The surface this antibody covers is a patchwork of helices and strands, with hydrophobic and charged side chains side by side, running out to the target's C-terminal tail. The target is a bacterial polymerase nucleotidyl transferase domain-containing protein, possibly just one domain of it.

Target sequence: MPALAPSSEEKVRERRAALEVELARFLEFLRAHYAPQRVILFGSLAQGELRPASDLDLVMVMPPSRPFLDCIGELLERFRPRVGMDLLVYTPEEFEEIRTRPFFQEEVLARGVVIYESPS

Starting antibody Fv: VH: EVQLVESGGGLVKPGGSLRLSCAASGFDFSKALMHWVRQTPEKRLEWVATIYPNVNLTYFPDSVKGRFTISRDNAKNSLYLQMNSLRAEDTAVYYCARSVKRKNGVSWMGMDVWGQGTTVTVSS VL: DIVMTQTPLSLSVTPGQPASISCKSSQRLLLSSGDTPLNWYLQKPGQSPQLLIYYASNRASGVPDRFSGSGSGTDFTLKISRVEAEDVGVYYCMQTLQYPYTFGGGTKVEIK

Modelled complex:
């Protein structure tokens, strides 16, 4: 017989641990290979409303260097996430624009957690 | 009324351990950035630990890293500091403190609420 | 580590006169946002510290307008336009630019 499946609470605890390990690994990776100015955690982890299938949802503000899509693709290919990961990358100029929009204000700024701000 | 109350201080010998507690009330503890700050007998203030809300992201100065652990229990509105391998230089009044997000949503306020402190004395 | 240096170590002030406290950091306090993460605290006798100023120049809730913070880069100043008896205590600056967060050594303000 297979081992008894984890309860819903056990699955959430395991998922939280996996997301937290991955977040720490990602922050270290960013500091080593990129020049992040700000990182904001949003979504279920930031709100404390985790589910077994919850993803790691992040906003990054980075100096401009390449088109947005190329930057995300290259980053994910190098990092190789171990959990589901929603990564939104903005230049500082793009961030100042998007932060005025109501959905961003509500979902990211109000409900999120600012986890990194870089020195200039 | 926003309030933080520390407890668990006492006299302990070098090499010993203590666990400090901080009970929070009057605000949404689950959204606050929480800190421990100590004040030495010489009245210097030293930052000791920070823990982020809803994620186990923690930071310590080198002087306590590996010996101290910070944790929180949002269901109990409580913050903890586990202090191991205590040294004479850890003697201080220990405060818990909170920071909340600024209205702009992109940065944290300074430590706007502090507890009354709990005294830890490490002596032979 | 960022070293925060306060001067003077102590001030003795006639009531109603201005006071000025200096805080200098060993490196520039500037976030990518343009903000300066420098805070000021007052610890009155027998009390815990209380936040006066955050981000160099913003008064915390309930702080009288006779308190003002200014400065940028590495040089910061807390001014009290007219010192009152209730302003007695030790003033500390603190940087939150980077870990470890560090405080200045304190400036004791007394009434003559």
């Amino acid at each position: 017989m297979p081992a008894l499946a984890p309860s819903s609470e056990e699955k959430v605890r395991e998922r939280r641990a996996a997301l937290e390990v991955e977040l720490a690994r990602f922050l270290e990776f960013l500091r080593a290979h990129y020049a992040p100015q700000r990182v904001i955690l949003f979504g279920s982890l930031a709100q404390g409303e985790l589910r077994p299938a919850s993803d790691l949802d992040l906003v990054m503000v980075m100096p401009p260097s390449r088109p947005f899509l190329d930057c995300i693709g290259e980053l994910l290919e190098r990092f190789r996430p171990r959990v589901g990961m929603d990564l939104l990358v903005y230049t500082p100029e793009e961030f100042e624009e998007i932060r005025t929009r109501p959905f961003f204000q509500e979902e990211v700024l109000a409900r999120g957690v600012v986890i990194y701000e870089s020195p200039s | 009324e926003v309030q933080l109350v520390e407890s668990g201080g006492g006299l302990v010998k070098p090499g010993g351990s203590l666990r400090l507690s901080c009970a929070a009330s009057g605000f949404d503890f689950s959204k606050a950035l929480m800190h421990w700050v100590r004040q030495t007998p010489e009245k210097r203030l030293e930052w000791v630990a920070t823990i982020y809300p809803n994620v186990n992201l923690t930071y310590f100065p080198d002087s306590v890293k590996g010996r101290f652990t910070i944790s929180r229990d949002n269901a109990k509105n409580s913050l903890y500091l586990q202090m191991n391998s205590l040294r004479a230089e850890d003697t201080a009044v220990y405060y818990c403190a909170r920071s909340v997000k600024r209205k702009n949503g992109v940065s944290w306020m300074g430590m706007d609420v502090w507890g009354q402190g709990t005294t830890v004395t490490v002596s032979s | 580590d960022i070293v925060m240096t306060q001067t003077p170590l102590s001030l003795s002030v006639t009531p109603g006169q201005p006071a000025s406290i200096s805080c200098k950091s060993s490196q520039r306090l500037l976030l990518s946002s343009g903000d300066t993460p420098l805070n000021w605290y007052l610890q009155k006798p027998g009390q815990s510290p209380q936040l006066l100023i955050y981000y160099a120049s913003n008064r915390a809730s309930g702080v009288p307008d006779r308190f003002s913070g200014s400065g940028s880069g590495t040089d910061f100043t807390l001014k009290i336009s007219r010192v009152e008896a209730e302003d007695v205590g030790v003033y500390y600056c603190m940087q939150t630019l980077q870990y470890p967060y560090t405080f200045g050594g304190g400036t004791k303000v007394e009434i003559k």

Binder residues are marked VH or VL, and all others belong to the target. Numbering runs sequentially along each chain. Every structure and outcome here is a computational prediction, not a measurement.

## VH S107R

Which tag fits the VH S107R mutant's predicted binding against the starting design: better, worse or tie?

Result: Worse, by a wide margin. VH Ser107, in CDR-H3, only brushes Val114 and Glu117, and with arginine the binder can no longer be placed reliably. Arginine could in principle pair with Glu117, but it may simply be too large for the site.

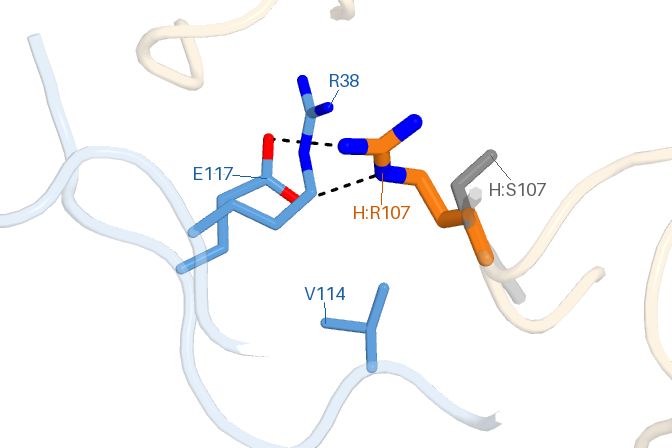
VH S107R near Arg38, Val114 and Glu117, with the old side chain gray, the new one orange and target residues blue. Here and below, any dashes link polar atoms that lie close in one sampled model; the discussion ignores those that don't recur across predictions.

## VL R28Y

Assume VL R28Y is introduced in CDR-L1. Is binding predicted to drop?

Result: No, it is predicted to stay about level. VL Arg28 hydrogen-bonds to the backbone of Ser120, whereas tyrosine finds no lasting contact. That bond to the tip of the tail seems to contribute little. The starting design remains the current lead.

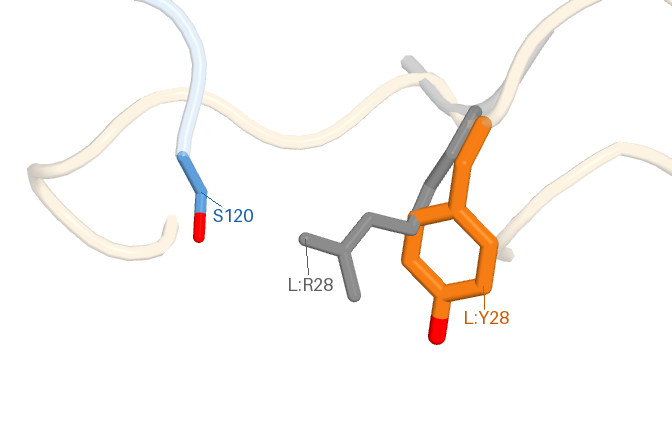
VL R28Y beside Ser120.

## VH V106N

Does VH V106N leave predicted binding better or worse than the current lead's?

Result: Much worse. VH Val106, in CDR-H3, rests against Arg38, Phe95 and Arg99. Asparagine lies against Leu109 and Val114 instead, while Val113 trades contact with VH Pro53 for VH Trp108. A short, neutral amide probably suits the aromatic ring and the arginines' hydrocarbon stems poorly, and offers little in exchange.

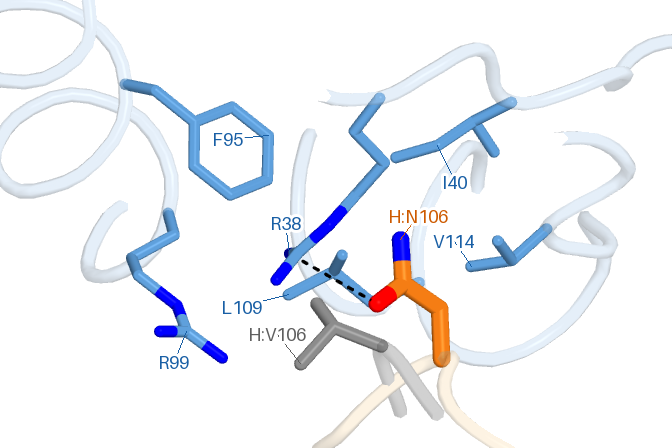
VH V106N among Arg38, Phe95, Arg99, Leu109 and Val114.

## VH W108Y

After the VH W108Y edit, does modelled binding go down?

Result: Yes, it goes down. VH Trp108, in CDR-H3, hydrogen-bonds to the backbone of Val114. Tyrosine touches Val113 but lacks that bond, and VH Val106 loses its packing against Arg38. New contacts from VH Tyr52 to Val113 and VL Ser33 to Glu117 do not make up the difference. The indole NH likely reaches the strand in a way tyrosine's hydroxyl cannot.

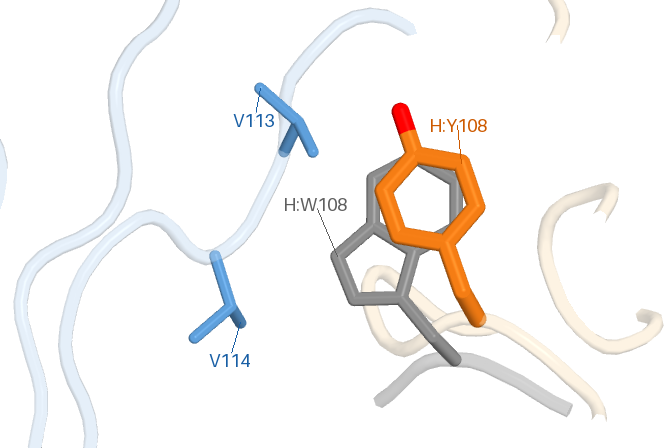
VH W108Y with Val113 and Val114.

## VH V55K

Would you expect VH V55K to loosen the binder's hold?

Result: Yes, the predicted hold loosens greatly. VH Val55, in CDR-H2, nestles against Leu41 and Leu45, and the lysine mutant yields no trustworthy bound arrangement. Pushing a long, charged side chain between leucines probably strips it of water without supplying a partner.

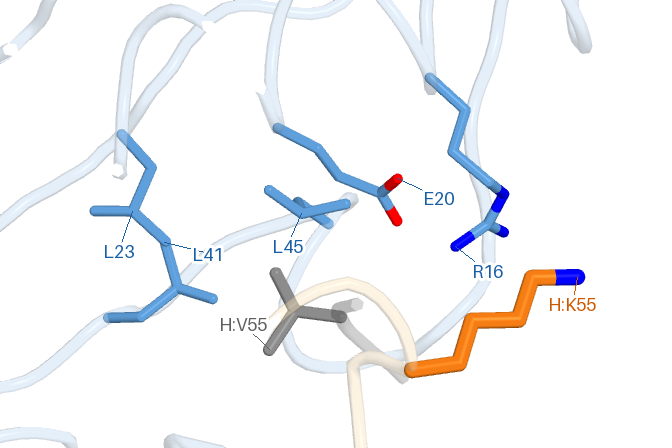
VH V55K laid onto the earlier design's pose, with Arg16, Glu20, Leu23, Leu41 and Leu45.

## VH N56G

You need a binder at least as good as the current lead. Does the VH N56G mutant clear that bar?

Result: Yes, it is predicted to surpass it. VH Asn56, in CDR-H2, bonds through its backbone to Glu20, which glycine only grazes. The contacts do not explain the gain, though glycine may let the loop turn with less strain. This mutant becomes the current lead, and the edit is carried forward.

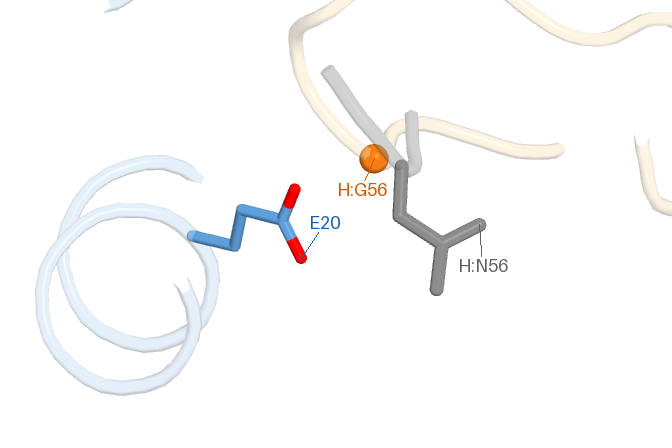
VH N56G next to Glu20.

## VL L97Y

Better, worse or tie: how would you tag the VL L97Y mutant's predicted binding?

Result: Far worse. VL Leu97, in CDR-L3, leans on Pro119, and so does tyrosine. Nearby, Ser120 loses its bond from VL Arg28 and its packing with VL Leu30, although it gains a bond to the VL Leu30 backbone. The larger ring may displace the tail, but these shifts hardly account for so large a loss.

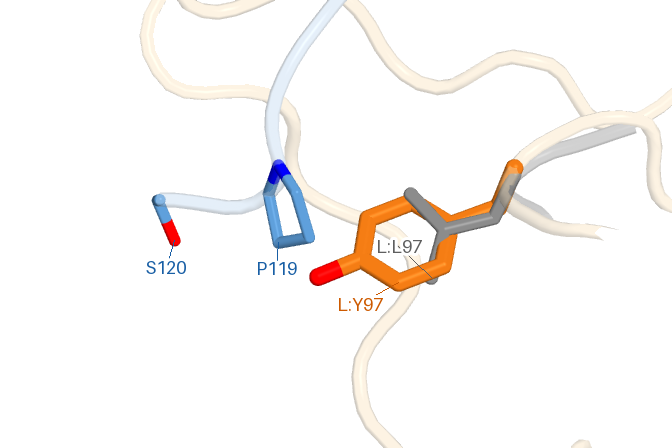
VL L97Y with Pro119 and Ser120.

## VH V106E

Suppose VH V106E is introduced. Is binding predicted to fall?

Result: No, it is predicted to hold roughly steady. Where valine packs against Arg38 and Arg99, glutamate forms salt bridges with them, keeping contact with Phe95 and adding Leu109. The VH Asn104 backbone loses its bond to Arg99. Unlike asparagine, glutamate plausibly repays the cost of its polarity through charge pairing. The current lead keeps valine.

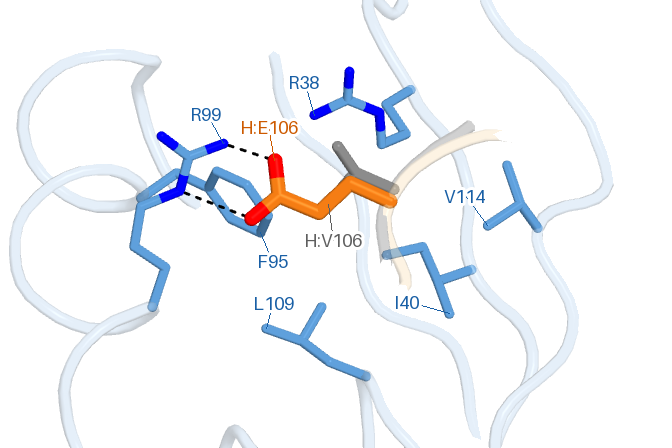
VH V106E among Arg38, Phe95, Arg99 and Leu109.

## VH Y52F

Is the VH Y52F mutant predicted to bind better or worse than the current lead?

Result: Better. Both rings sit against Ile115 from CDR-H2, and the VL Ser33 backbone gains a hydrogen bond to Glu117. Since the edit removes only a hydroxyl, a fully nonpolar ring may be easier to bury beside isoleucine. VH Y52F joins VH N56G in the current lead.

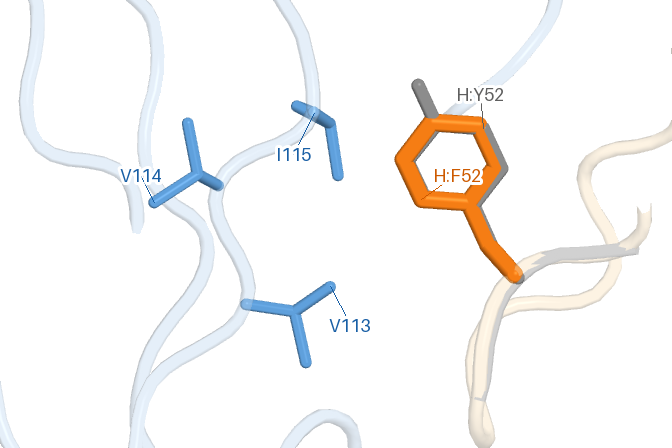
VH Y52F beside Val113, Val114 and Ile115.

## VL S32N

Once the VL S32N edit is made, is computed binding going down?

Result: No, it stays about level. VL Ser32, in CDR-L1, hydrogen-bonds to Gln37 and Ser118. Asparagine still touches Gln37 and keeps part of the bonding to Ser118, including the backbone pairing, while reaching Ser120 and the backbone of Pro119. VL Arg28 gains a bond to Ser120, and the VL Ser33 backbone loses its bond to Glu117. The trades appear to cancel, and serine stays.

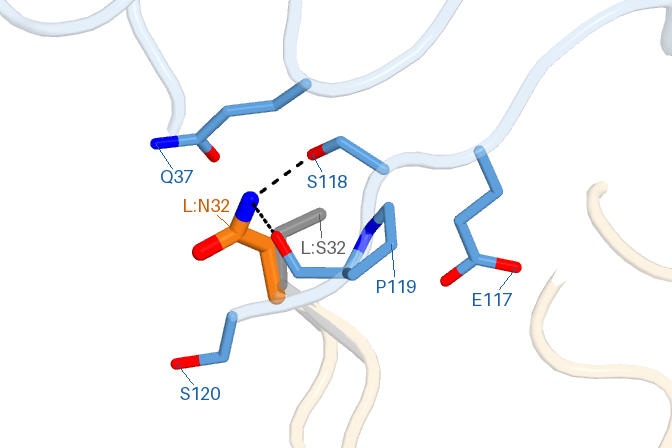
VL S32N with Gln37 and the tail from Glu117 to Ser120.

## VH G105D

Would you expect VH G105D to weaken the grip on the target?

Result: Yes, the modelled grip weakens sharply. VH Gly105, in CDR-H3, skims Leu109 and Val114, and aspartate makes only glancing contact with Leu109 and Gly112. CDR-H2 also shifts, losing contacts with Leu41 and Val113 while gaining others with Glu20, Leu45 and Gly48. An unpaired charge or the loss of glycine's backbone freedom could be responsible.

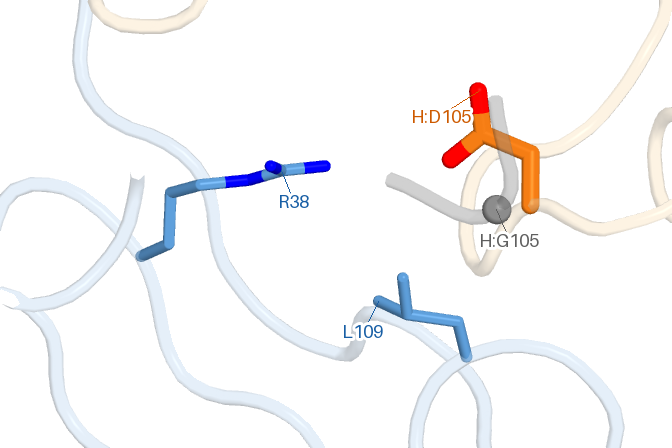
VH G105D near Arg38 and Leu109.

## VH G105E

If the bar is matching the current lead, does the VH G105E mutant clear it?

Result: No, it is predicted to fall far short. Glutamate forms a salt bridge with Arg99 that glycine cannot. Yet VH Pro53 and VH Val55 leave Val113, and VH Leu57 leaves Leu23, despite some new packing elsewhere. Both acids fare badly, with or without a charge partner, which suggests that the loop needs glycine's size or flexibility.

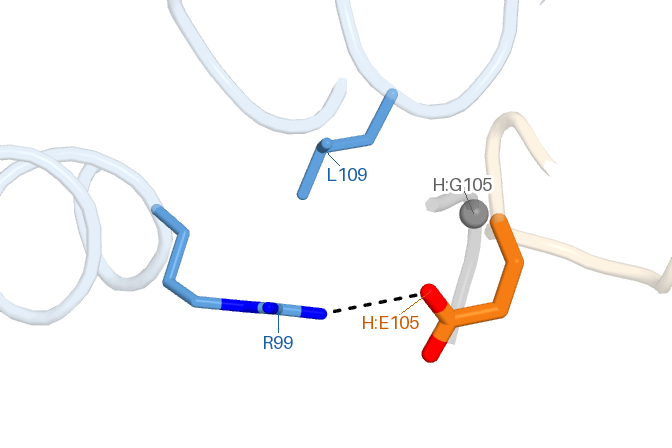
VH G105E near Arg99 and Leu109.

## VH N54F

Which tag would you give the VH N54F mutant's predicted binding: better, worse or tie?

Result: Worse. VH Asn54, in CDR-H2, hydrogen-bonds to the backbone of Ala46. Phenylalanine gives this up, keeps the backbone bond to Arg16, and spreads over Leu41, Leu45, Ala46, Gly48 and Val113. Meanwhile VH Val55 loses Leu41 and Val113, and VH Pro53 also loses Val113. The ring seems to take over surface its neighbors already cover, at the price of a hydrogen bond.

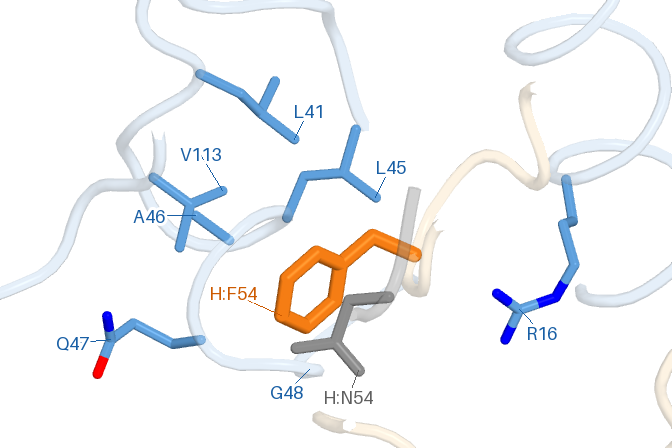
VH N54F among Arg16, Leu41, Leu45, Ala46, Gly48 and Val113.

## VL S33R

Assume VL S33R is introduced. Is binding predicted to drop?

Result: Yes, it is predicted to drop steeply. VL Ser33, in CDR-L1, holds Glu117 through both backbone and hydroxyl. Arginine abandons these bonds and forms a salt bridge with Glu96, but lies close to the positive Arg38 and Arg99. VL Asp35 also ends up near the negative Glu117. Repulsion and lost bonds probably outweigh the new pairing.

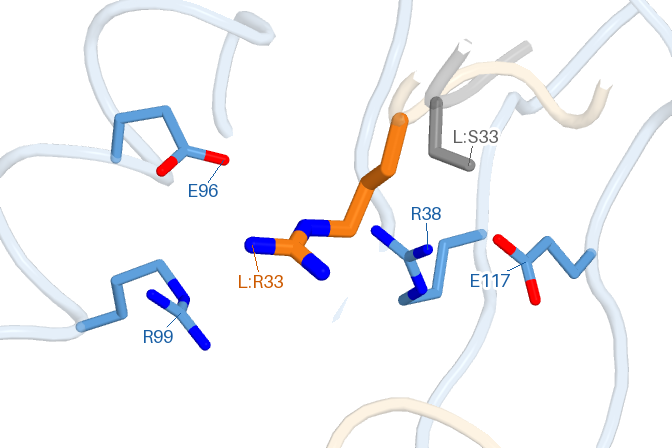
VL S33R with Arg38, Glu96, Arg99 and Glu117.

## What the target wants

The best design overall carries VH Y52F+N56G and is predicted to bind better than the start, with a confidently modelled interface.

Its sequence: VH: EVQLVESGGGLVKPGGSLRLSCAASGFDFSKALMHWVRQTPEKRLEWVATIFPNVGLTYFPDSVKGRFTISRDNAKNSLYLQMNSLRAEDTAVYYCARSVKRKNGVSWMGMDVWGQGTTVTVSS VL: DIVMTQTPLSLSVTPGQPASISCKSSQRLLLSSGDTPLNWYLQKPGQSPQLLIYYASNRASGVPDRFSGSGSGTDFTLKISRVEAEDVGVYYCMQTLQYPYTFGGGTKVEIK

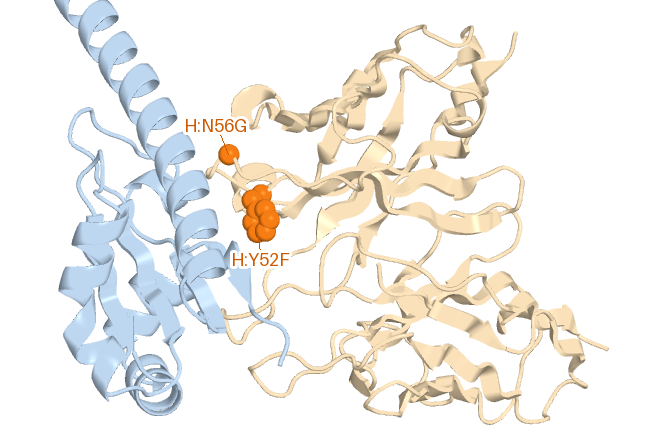
The whole final complex, with the target pale blue, the binder pale orange and the side chains changed by VH Y52F+N56G as orange spheres.

The predictions favor nonpolar CDR-H2 side chains over Leu23, Leu41, Val113 and Ile115, supplied by VH Phe52, VH Pro53, VH Val55 and VH Leu57. Alongside them, they prefer the hydrogen-bonding VH Asn54 to phenylalanine, and VH Gly56 to asparagine.

In CDR-H3, they favor keeping VH Gly105 and VH Ser107 small, with VH Trp108 bonding to the Val114 backbone. VH Lys101 also bonds to target backbone, though no edit tests it. VH position 106 accepts valine or glutamate against Arg38, Phe95 and Arg99, but not asparagine. Along the tail, the predictions favor VL Ser33 at Glu117 and VL Leu97 at Pro119, while tolerating tyrosine at VL 28 and asparagine at VL 32.

They disfavor lysine in the hydrophobic patch, acids in place of VH Gly105, arginine at VH 107 or VL 33, and added aromatic bulk at VH 54 or VL 97. On this surface, a new salt bridge or broader packing is not by itself enough to improve predicted binding.